The target, a bacterial methylmalonyl-CoA epimerase, presents a site of mixed chemistry. Aliphatic and aromatic side chains on its strands lie among histidines, carboxylates and basic residues, so a partner has to cover greasy surface without stranding the polar groups beside it. The binder here is an 83-residue miniprotein. All structures and binding effects described are predicted by computation, not measured.

Target sequence: MIEDKILKINKIDHIGIAVKSLDDVKTFYSNVLKLDAFDVEEVESQGVKILAFKVGDSKIEFLEAIKDDSPIKKFVEKKGSGIHHIAYEVDNIEEALDELESEGVVLIDKKPRRGLHNKKIAFLHPKSSSGILTELVEK

Starting binder: GRRRRGGEAAALYEFAFGYGPPATEEEIIDDIAYIEELKAKLAASTDPELREMLEDVIDLKELRLAIEIKALAKRRAAERRRQ

In silico complex, binder last:
């Protein structure tokens, strides 16, 4: 009997979206959709501004380049504005990675690493996820 | 109802990562080492799809790391004021 360890995605943890300007984002998402915004975070060393909105238990994180050598500038020039990555929450990341590998998903690491905040994360190859950088985050 | 306001340090953590305690110095050091491992794998790879993925992952991890380093510096400055 096969156990009930089929991959279960609990929710979207967050979506990262690269944009040309946070001004247009704020106009639509804050004023029109009326979502509650976090404070803008400037990360000078990376040349990026971040504006996030909480949507239920999920977040949408908008990323604007403020320097020409920013990784977000590189992304927008190469791929245009749009979804940079989607992170999904799972209960047990080791079990999730085992199941995904058995389905032929390409993994960077077969054993996840503890990242910041003592949370385990892993990234999937975009070829397996229709060209979208996909992250798993353990609950 | 009244909204509870946290300090700037608490707001920074909630904004960047949502949940959990702020990163420790040890976690930051471990993450730097992991980023260097990813950079080495990128340098050794000739697969265009793997290279693109590694570049994006490294960029994202460096952005998150920069946020955590900024938050750690703020916490240490606040601790020094109390001494």
């Amino acid at each position: 009997m096969i156990e009930d360890k089929i991959l279960k995605i609990n929710k979207i943890d967050h979506i990262g979206i690269a944009v040309k300007s946070l001004d247009d984002v704020k106009t639509f998402y804050s004023n029109v959709l009326k979502l509650d915004a976090f404070d803008v975070e400037e990360v000078e060393s990376q040349g990026v501004k971040i504006l996030a909105f909480k949507v239920g238990d999920s977040k949408i994180e908008f990323l604007e380049a403020i320097k020409d050598d920013s990784p977000i500038k590189k992304f927008v020039e190469k791929k245009g504005s749009g979804i940079h990555h989607i992170a999904y929450e799972v209960d047990n990341i080791e079990e999730a990675l085992d199941e995904l590998e058995s389905e032929g998903v390409v993994l960077i690491d077969k054993k996840p690493r503890r990242g910041l905040h003592n949370k385990k994360i892993a990234f999937l190859h975009p070829k397996s996820s229709s060209g979208i950088l996909t992250e798993l985050v353990e609950k | 109802g009244r909204r509870r306001r946290g300090g700037e340090a608490a707001a920074l953590y909630e904004f960047a990562f949502g949940y959990g305690p702020p990163a420790t110095e040890e976690e930051i050091i471990d993450d730097i080492a992991y980023i260097e491992e990813l950079k080495a794998k990128l340098a050794a790879s000739t697969d265009p799809e793997l290279r693109e993925m590694l570049e994006d992952v490294i960029d994202l991890k460096e952005l998150r790391l920069a946020i955590e380093i900024k938050a750690l510096a703020k916490r240490r400055a606040a601790e020094r004021r109390r001494q």

The first variant changes alanine 16 to glycine and alanine 33 to glutamate. Ala16, in a binder loop, grazes target Lys59 and Glu61, while Ala33, in the first helix, has no lasting contact. Computed binding goes up sharply, and this becomes the best design so far. Glu33 also stays clear of the target, but the pose shifts: binder Phe15 leaves target Ile50 and Ala52 for a backbone hydrogen bond to His117, and binder Phe17 reaches target Phe38. Glycine's flexibility may permit this rearrangement, though neither swap is tested alone.

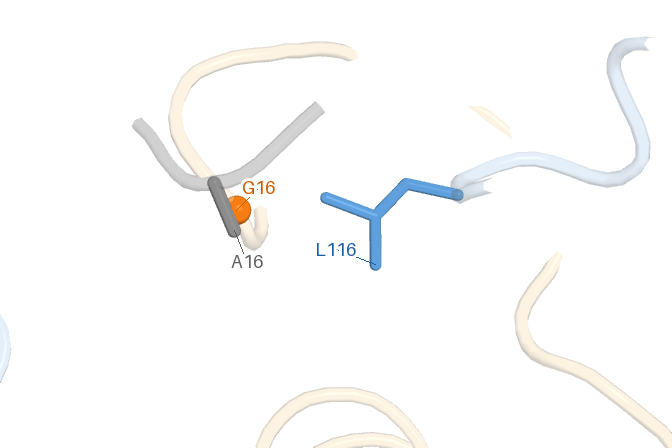
Alanine 16 to glycine near target Leu116, with old side chains in gray, new ones in orange and target residues in blue, as in all close-ups. Throughout, dashed lines are the polar contacts of just the one model drawn; a bond that most other predictions lack is treated as absent in the text.

Next, glutamate 27 goes to histidine and methionine 53 to alanine. Glu27 rests against target Arg114, and Met53, in the second helix, against Ile108, His125 and Pro126. The variant ranks higher, and both swaps are kept. His27 stays on Arg114, and Ala53 retains only Pro126. The binder's first helix gains a salt bridge from Glu37 to target Arg113, so the smaller side chain perhaps lets the helices settle differently.

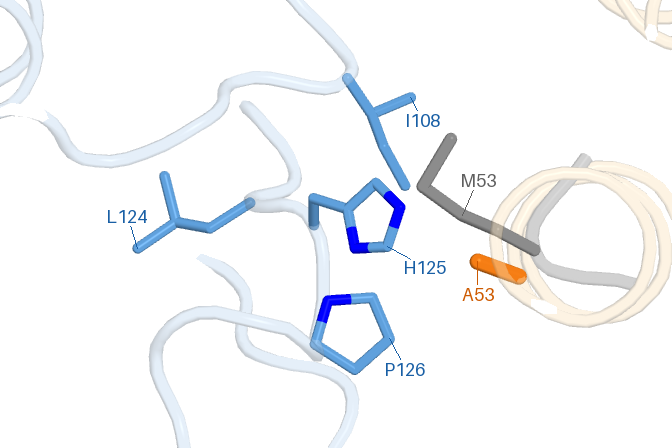
Methionine 53 to alanine, with target Ile108, His125 and Pro126.

Glycine 16 to isoleucine is paired with tyrosine 19 to threonine. Gly16 skims target Glu41, Leu116 and His117, and Tyr19, on a binder strand, brushes His117. This variant ranks far lower. Ile16 only grazes target Lys59, Thr19 has no stable contact, and binder Phe17 loses target Phe38 and Glu41. A branched side chain may deny the loop a shape that glycine allows.

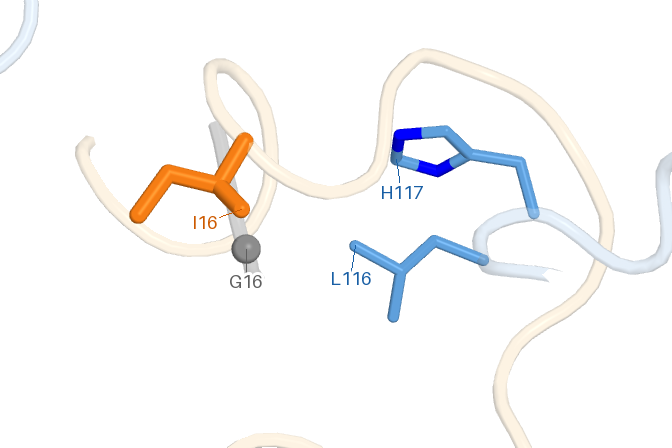
Glycine 16 to isoleucine, with target Leu116 and His117.

In the second helix, aspartate 56 becomes glutamine and arginine 64 becomes leucine. Asp56 touches target Phe75 and pairs with Lys79. Arg64 hydrogen-bonds to target His14 and His85, forms a salt bridge with Glu135 and leans on Leu116. The swaps are expected to hurt badly. Gln56 trades its salt bridge for contacts with target His84 and Leu133, while Leu64 keeps only Leu116. Leaving the target's histidines and carboxylate without their arginine partner is the likelier cost.

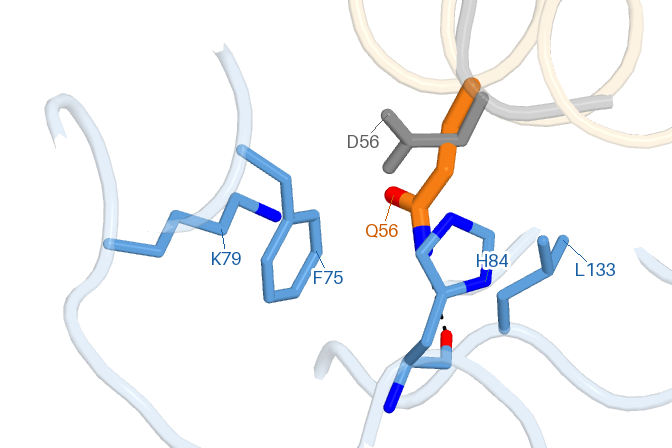
Aspartate 56 to glutamine, with target Phe75, Lys79, His84 and Leu133.

Another variant takes glycine 16 to proline and tyrosine 34 to methionine. Gly16 makes its light loop contacts, while Tyr34, in the first helix, hydrogen-bonds to target Asp109 and lies against Arg113. Computed binding falls steeply. The pose moves, Pro16 holds no contact, and Met34, lacking a hydroxyl, keeps only Arg113. Both the stiffened loop and the lost hydrogen bond could contribute.

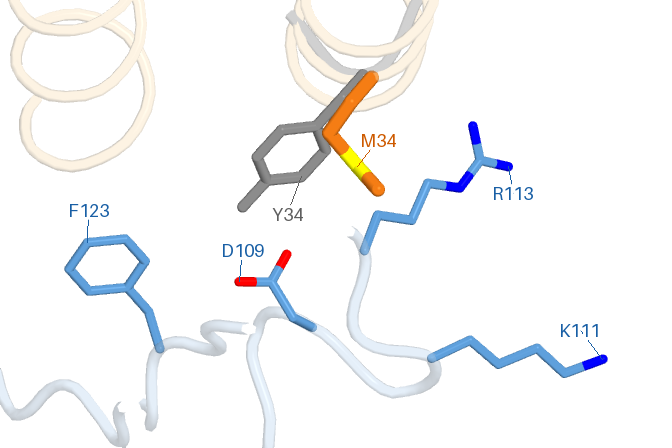
Tyrosine 34 to methionine, with target Asp109 and Arg113.

Arginine 4 to lysine comes with glutamate 62 to glutamine. Arg4 has no settled contact, and Glu62 just reaches target Gln46. The ranking is essentially unchanged, and the swaps are not kept. The new residues behave like the old, as might be expected of conservative changes outside the core of the interface.

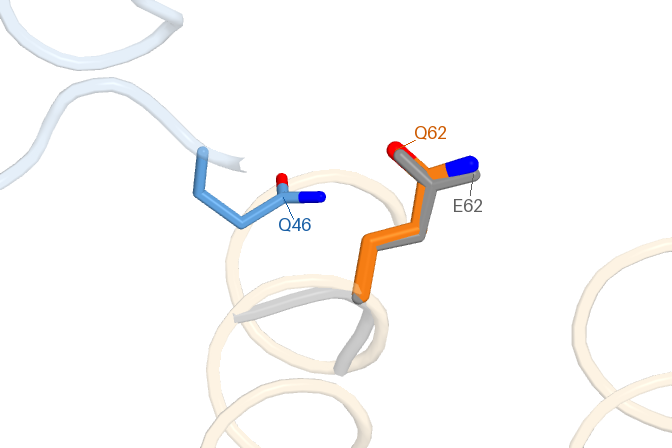
Glutamate 62 to glutamine, beside target Gln46.

Leucine 63 to phenylalanine is then combined with glutamate 68 to aspartate. Binder Leu63 sits on target Val43, Gln46, Val48 and Ile50. Glu68 pairs with target Arg114, touches Leu116 and hydrogen-bonds to the His117 backbone. The variant ranks much lower. Phe63 still covers most of the hydrophobic patch, but Asp68 merely brushes Leu116. Being one methylene shorter, aspartate probably cannot reach glutamate's polar partners.

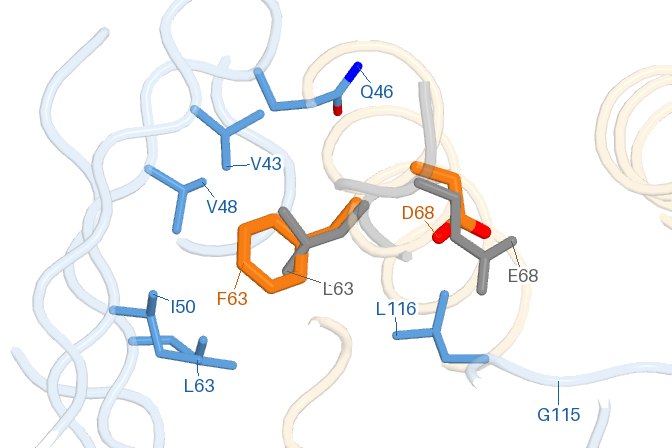
Leucine 63 to phenylalanine and glutamate 68 to aspartate, with target Val43, Val48, Ile50 and Leu116.

The same two residues, with the same starting contacts, are changed again: leucine 63 to lysine and glutamate 68 to aspartate. Computed binding goes down by a wide margin. In a shifted pose, Lys63 keeps just target Gln46 and Val48, and Asp68 just Leu116. A charge suits the greasy patch poorly, but the shared aspartate could account for both drops.

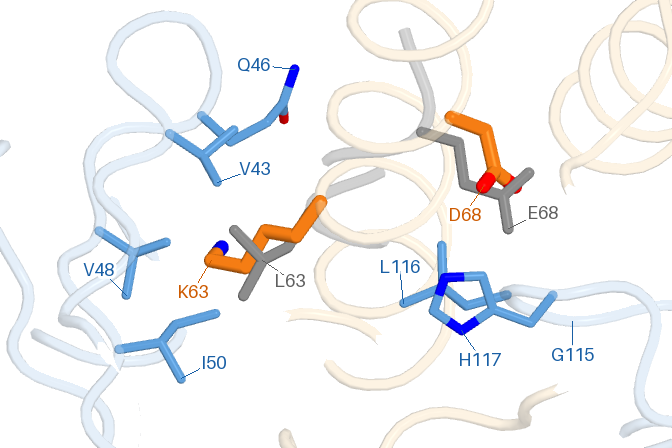
Leucine 63 to lysine and glutamate 68 to aspartate, with target Gln46, Val48, Leu116 and His117.

Phenylalanine 17 to tryptophan accompanies glutamate 52 to lysine. Phe17 nestles among target Phe38, Glu41, Ile50, Ala52 and Lys59, and Glu52 forms a salt bridge with Lys79. The pair is expected to hurt. Trp17 keeps target Ile50 but otherwise moves to Glu61 and Leu116, suggesting that the larger ring does not fit the original niche. Lys52 also puts a positive charge next to target Lys79.

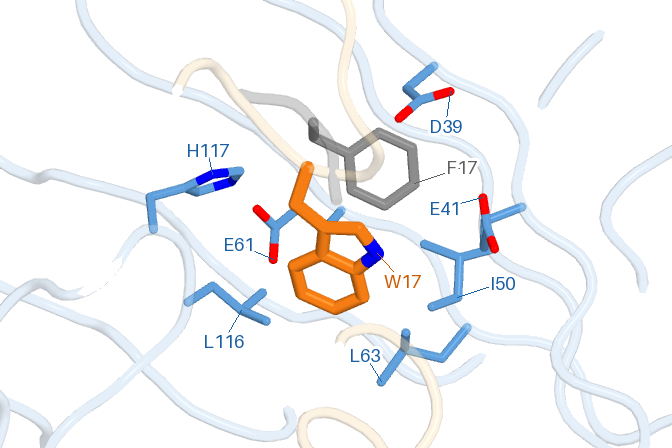
Phenylalanine 17 to tryptophan, with target Glu41, Ile50, Glu61 and Leu116.

The next swaps are aspartate 59 to leucine and leucine 63 to isoleucine. Asp59 rests on target Pro71, and binder Leu63 on the patch around Val48. The variant ranks higher and takes over as the best design so far. Leu59 spans target Gln46, Pro71 and Ile72, while Ile63 keeps its predecessor's contacts except Val43. Replacing a carboxylate with hydrocarbon against proline and isoleucine plausibly explains the gain.

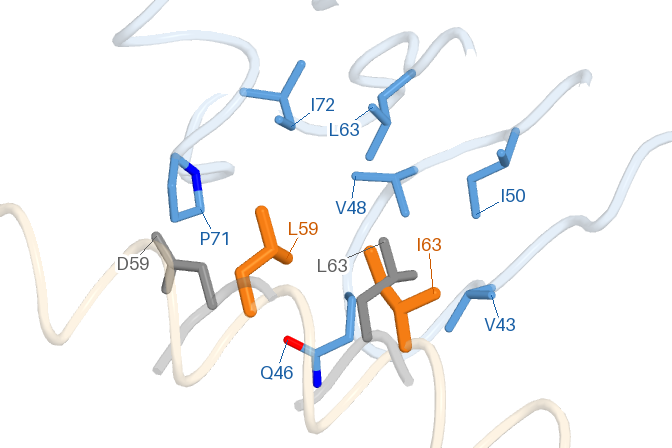
Aspartate 59 to leucine and leucine 63 to isoleucine, with target Gln46, Val48, Ile50, Pro71 and Ile72.

Valine 57 to alanine is tried with glutamate 68 to aspartate. Val57 fits against target Ile108, Phe123 and Leu133, and Glu68 now touches only Leu116. Computed binding drops heavily. The pose shifts, Ala57 reaches Phe123 alone, and Asp68 has no lasting contact. An underfilled hydrophobic cluster may add to the cost of shortening residue 68.

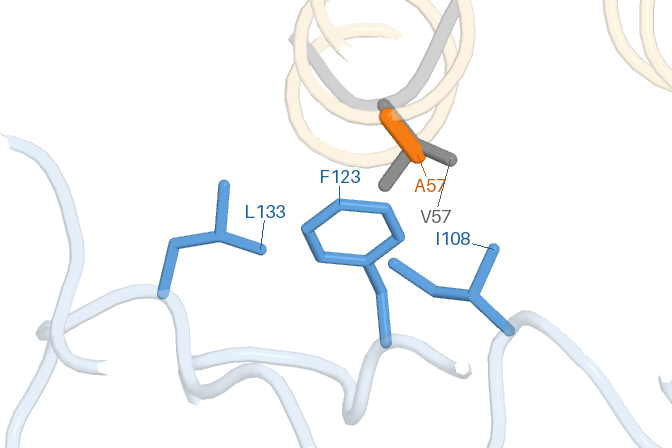
Valine 57 to alanine, with target Ile108, Phe123 and Leu133.

Aspartate 31 goes to leucine, and lysine 61 to tryptophan. Asp31 grazes target Arg114, while Lys61 forms a salt bridge with Asp109 and lies on Phe123. This variant ranks lower. Leu31 sits free of the target, whereas Trp61 hydrogen-bonds to Asp109 and touches Arg113, Ile121 and Phe123. The broader contact apparently does not repay the lost charge pair and the loosened hold of binder Phe17.

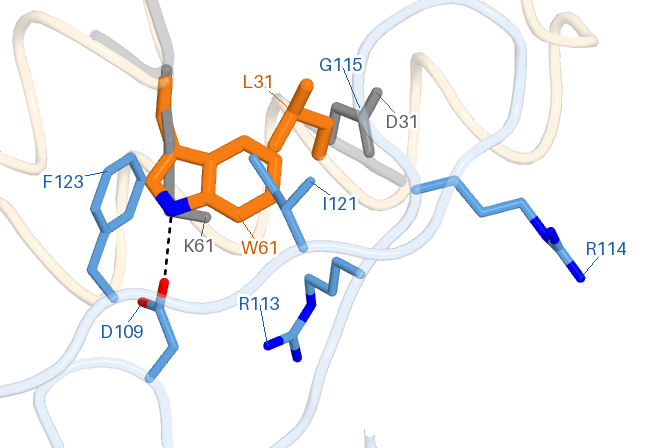
Lysine 61 to tryptophan and aspartate 31 to leucine, with target Asp109, Arg113, Arg114, Ile121 and Phe123.

Leucine 59 to methionine is joined by isoleucine 63 to alanine. Leu59 covers target Gln46, Pro71 and Ile72, and Ile63 covers Gln46, Val48 and Ile50. Computed binding stays about level, so the best design so far stands. Met59 keeps Pro71 and Ile72, while Ala63 touches only Val43. Position 63 thus seems to need little bulk, which points further toward Asp68 as a cause of the earlier drops.

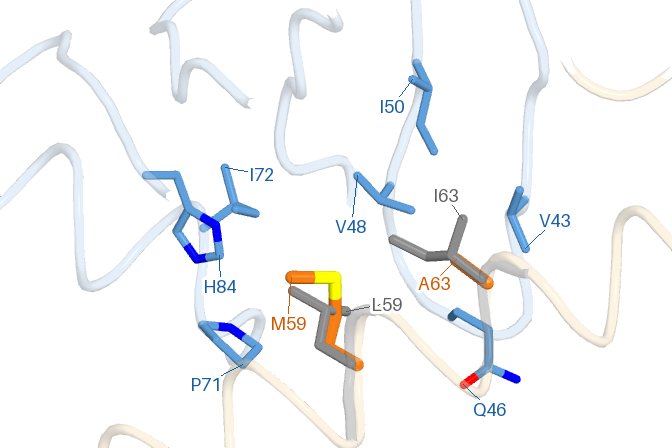
Isoleucine 63 to alanine and leucine 59 to methionine, with target Val43, Val48, Ile50, Pro71 and Ile72.

Valine 57 becomes histidine and glutamate 68 becomes alanine, replacing the residues that meet the target's Phe123 cluster and Leu116, respectively. The change is expected to hurt greatly. The pose shifts, with His57 retaining only Phe123 and Ala68 still on Leu116. A polar ring probably fits the cluster poorly, and alanine removes the carboxylate at 68, but the two effects cannot be separated.

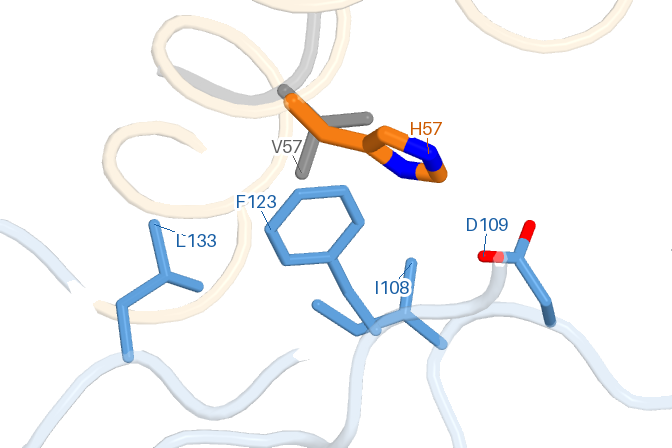
Valine 57 to histidine, with target Ile108, Phe123 and Leu133.

Leucine 60 to glycine is paired with isoleucine 67 to glutamate. Leu60 lies on target His84, His85 and Phe123, and Ile67 on Glu41 and Leu116. The variant ranks far lower. No reliable binding pose emerges, so its contacts cannot be read. Glycine would leave a gap and weaken the helix, and glutamate could repel target Glu41.

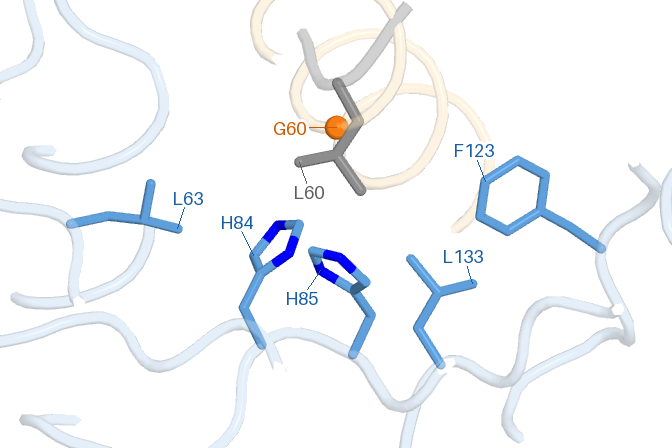
Leucine 60 to glycine, with target His84, His85 and Phe123.

Glutamate 52 to aspartate comes with glutamate 55 to glutamine. Glu52 now pairs with target Lys78, and Glu55 skims Pro71 and Lys74. The variant ranks about the same and is set aside. Asp52 loses the salt bridge and Gln55 only brushes Lys74, suggesting that these charges contribute little.

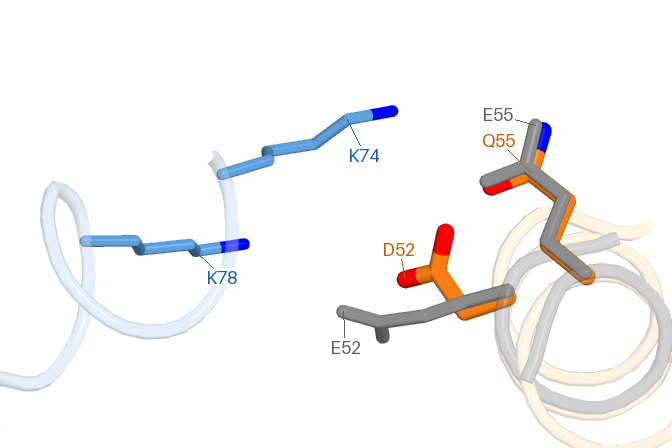
Glutamate 52 to aspartate and glutamate 55 to glutamine, with target Lys74 and Lys78.

The best design overall carries Gly16, His27, Glu33, Ala53, Leu59 and Ile63. It ranks far higher than the start, with a confidently predicted interface.

Final binder: GRRRRGGEAAALYEFGFGYGPPATEEHIIDDIEYIEELKAKLAASTDPELREALEDVILLKEIRLAIEIKALAKRRAAERRRQ

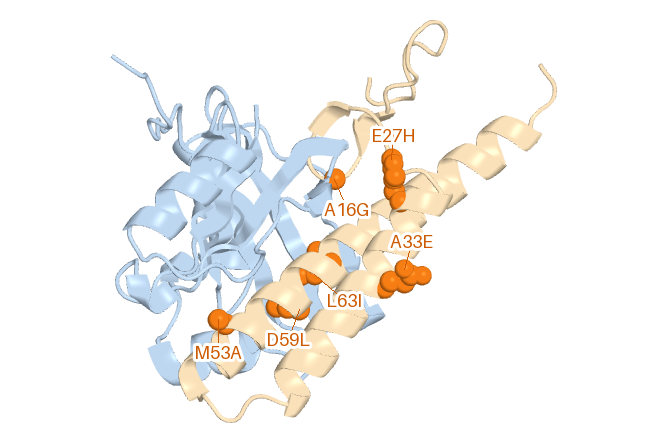
The final complex, with the target in pale blue, the binder in pale orange and side chains that differ from the start as orange spheres.

Because swaps come in pairs, the lessons for single positions are inferences. The predictions favor a second helix that lays hydrophobic residues along the target: Val57 and Leu60 around target Phe123, leucine or methionine at 59 on Pro71 and Ile72, and Ile67 by Leu116. Alanine suffices at binder positions 53 and 63. Polar partners are favored alongside, with binder Arg64 meeting target His14 and Glu135, and binder Tyr34 and Lys61 meeting Asp109. Binder Glu68 is worth keeping, since every variant that replaces it ranks far lower. In the loop, the predictions favor glycine at 16, between a Phe15 that holds target His117 and a Phe17 that sits by Phe38 and Ile50. They disfavor branched or rigid residues at 16, tryptophan at 17 or 61, shrinking Val57 or Leu60, polar residues at 57 or 67, and a positive charge facing target Lys79.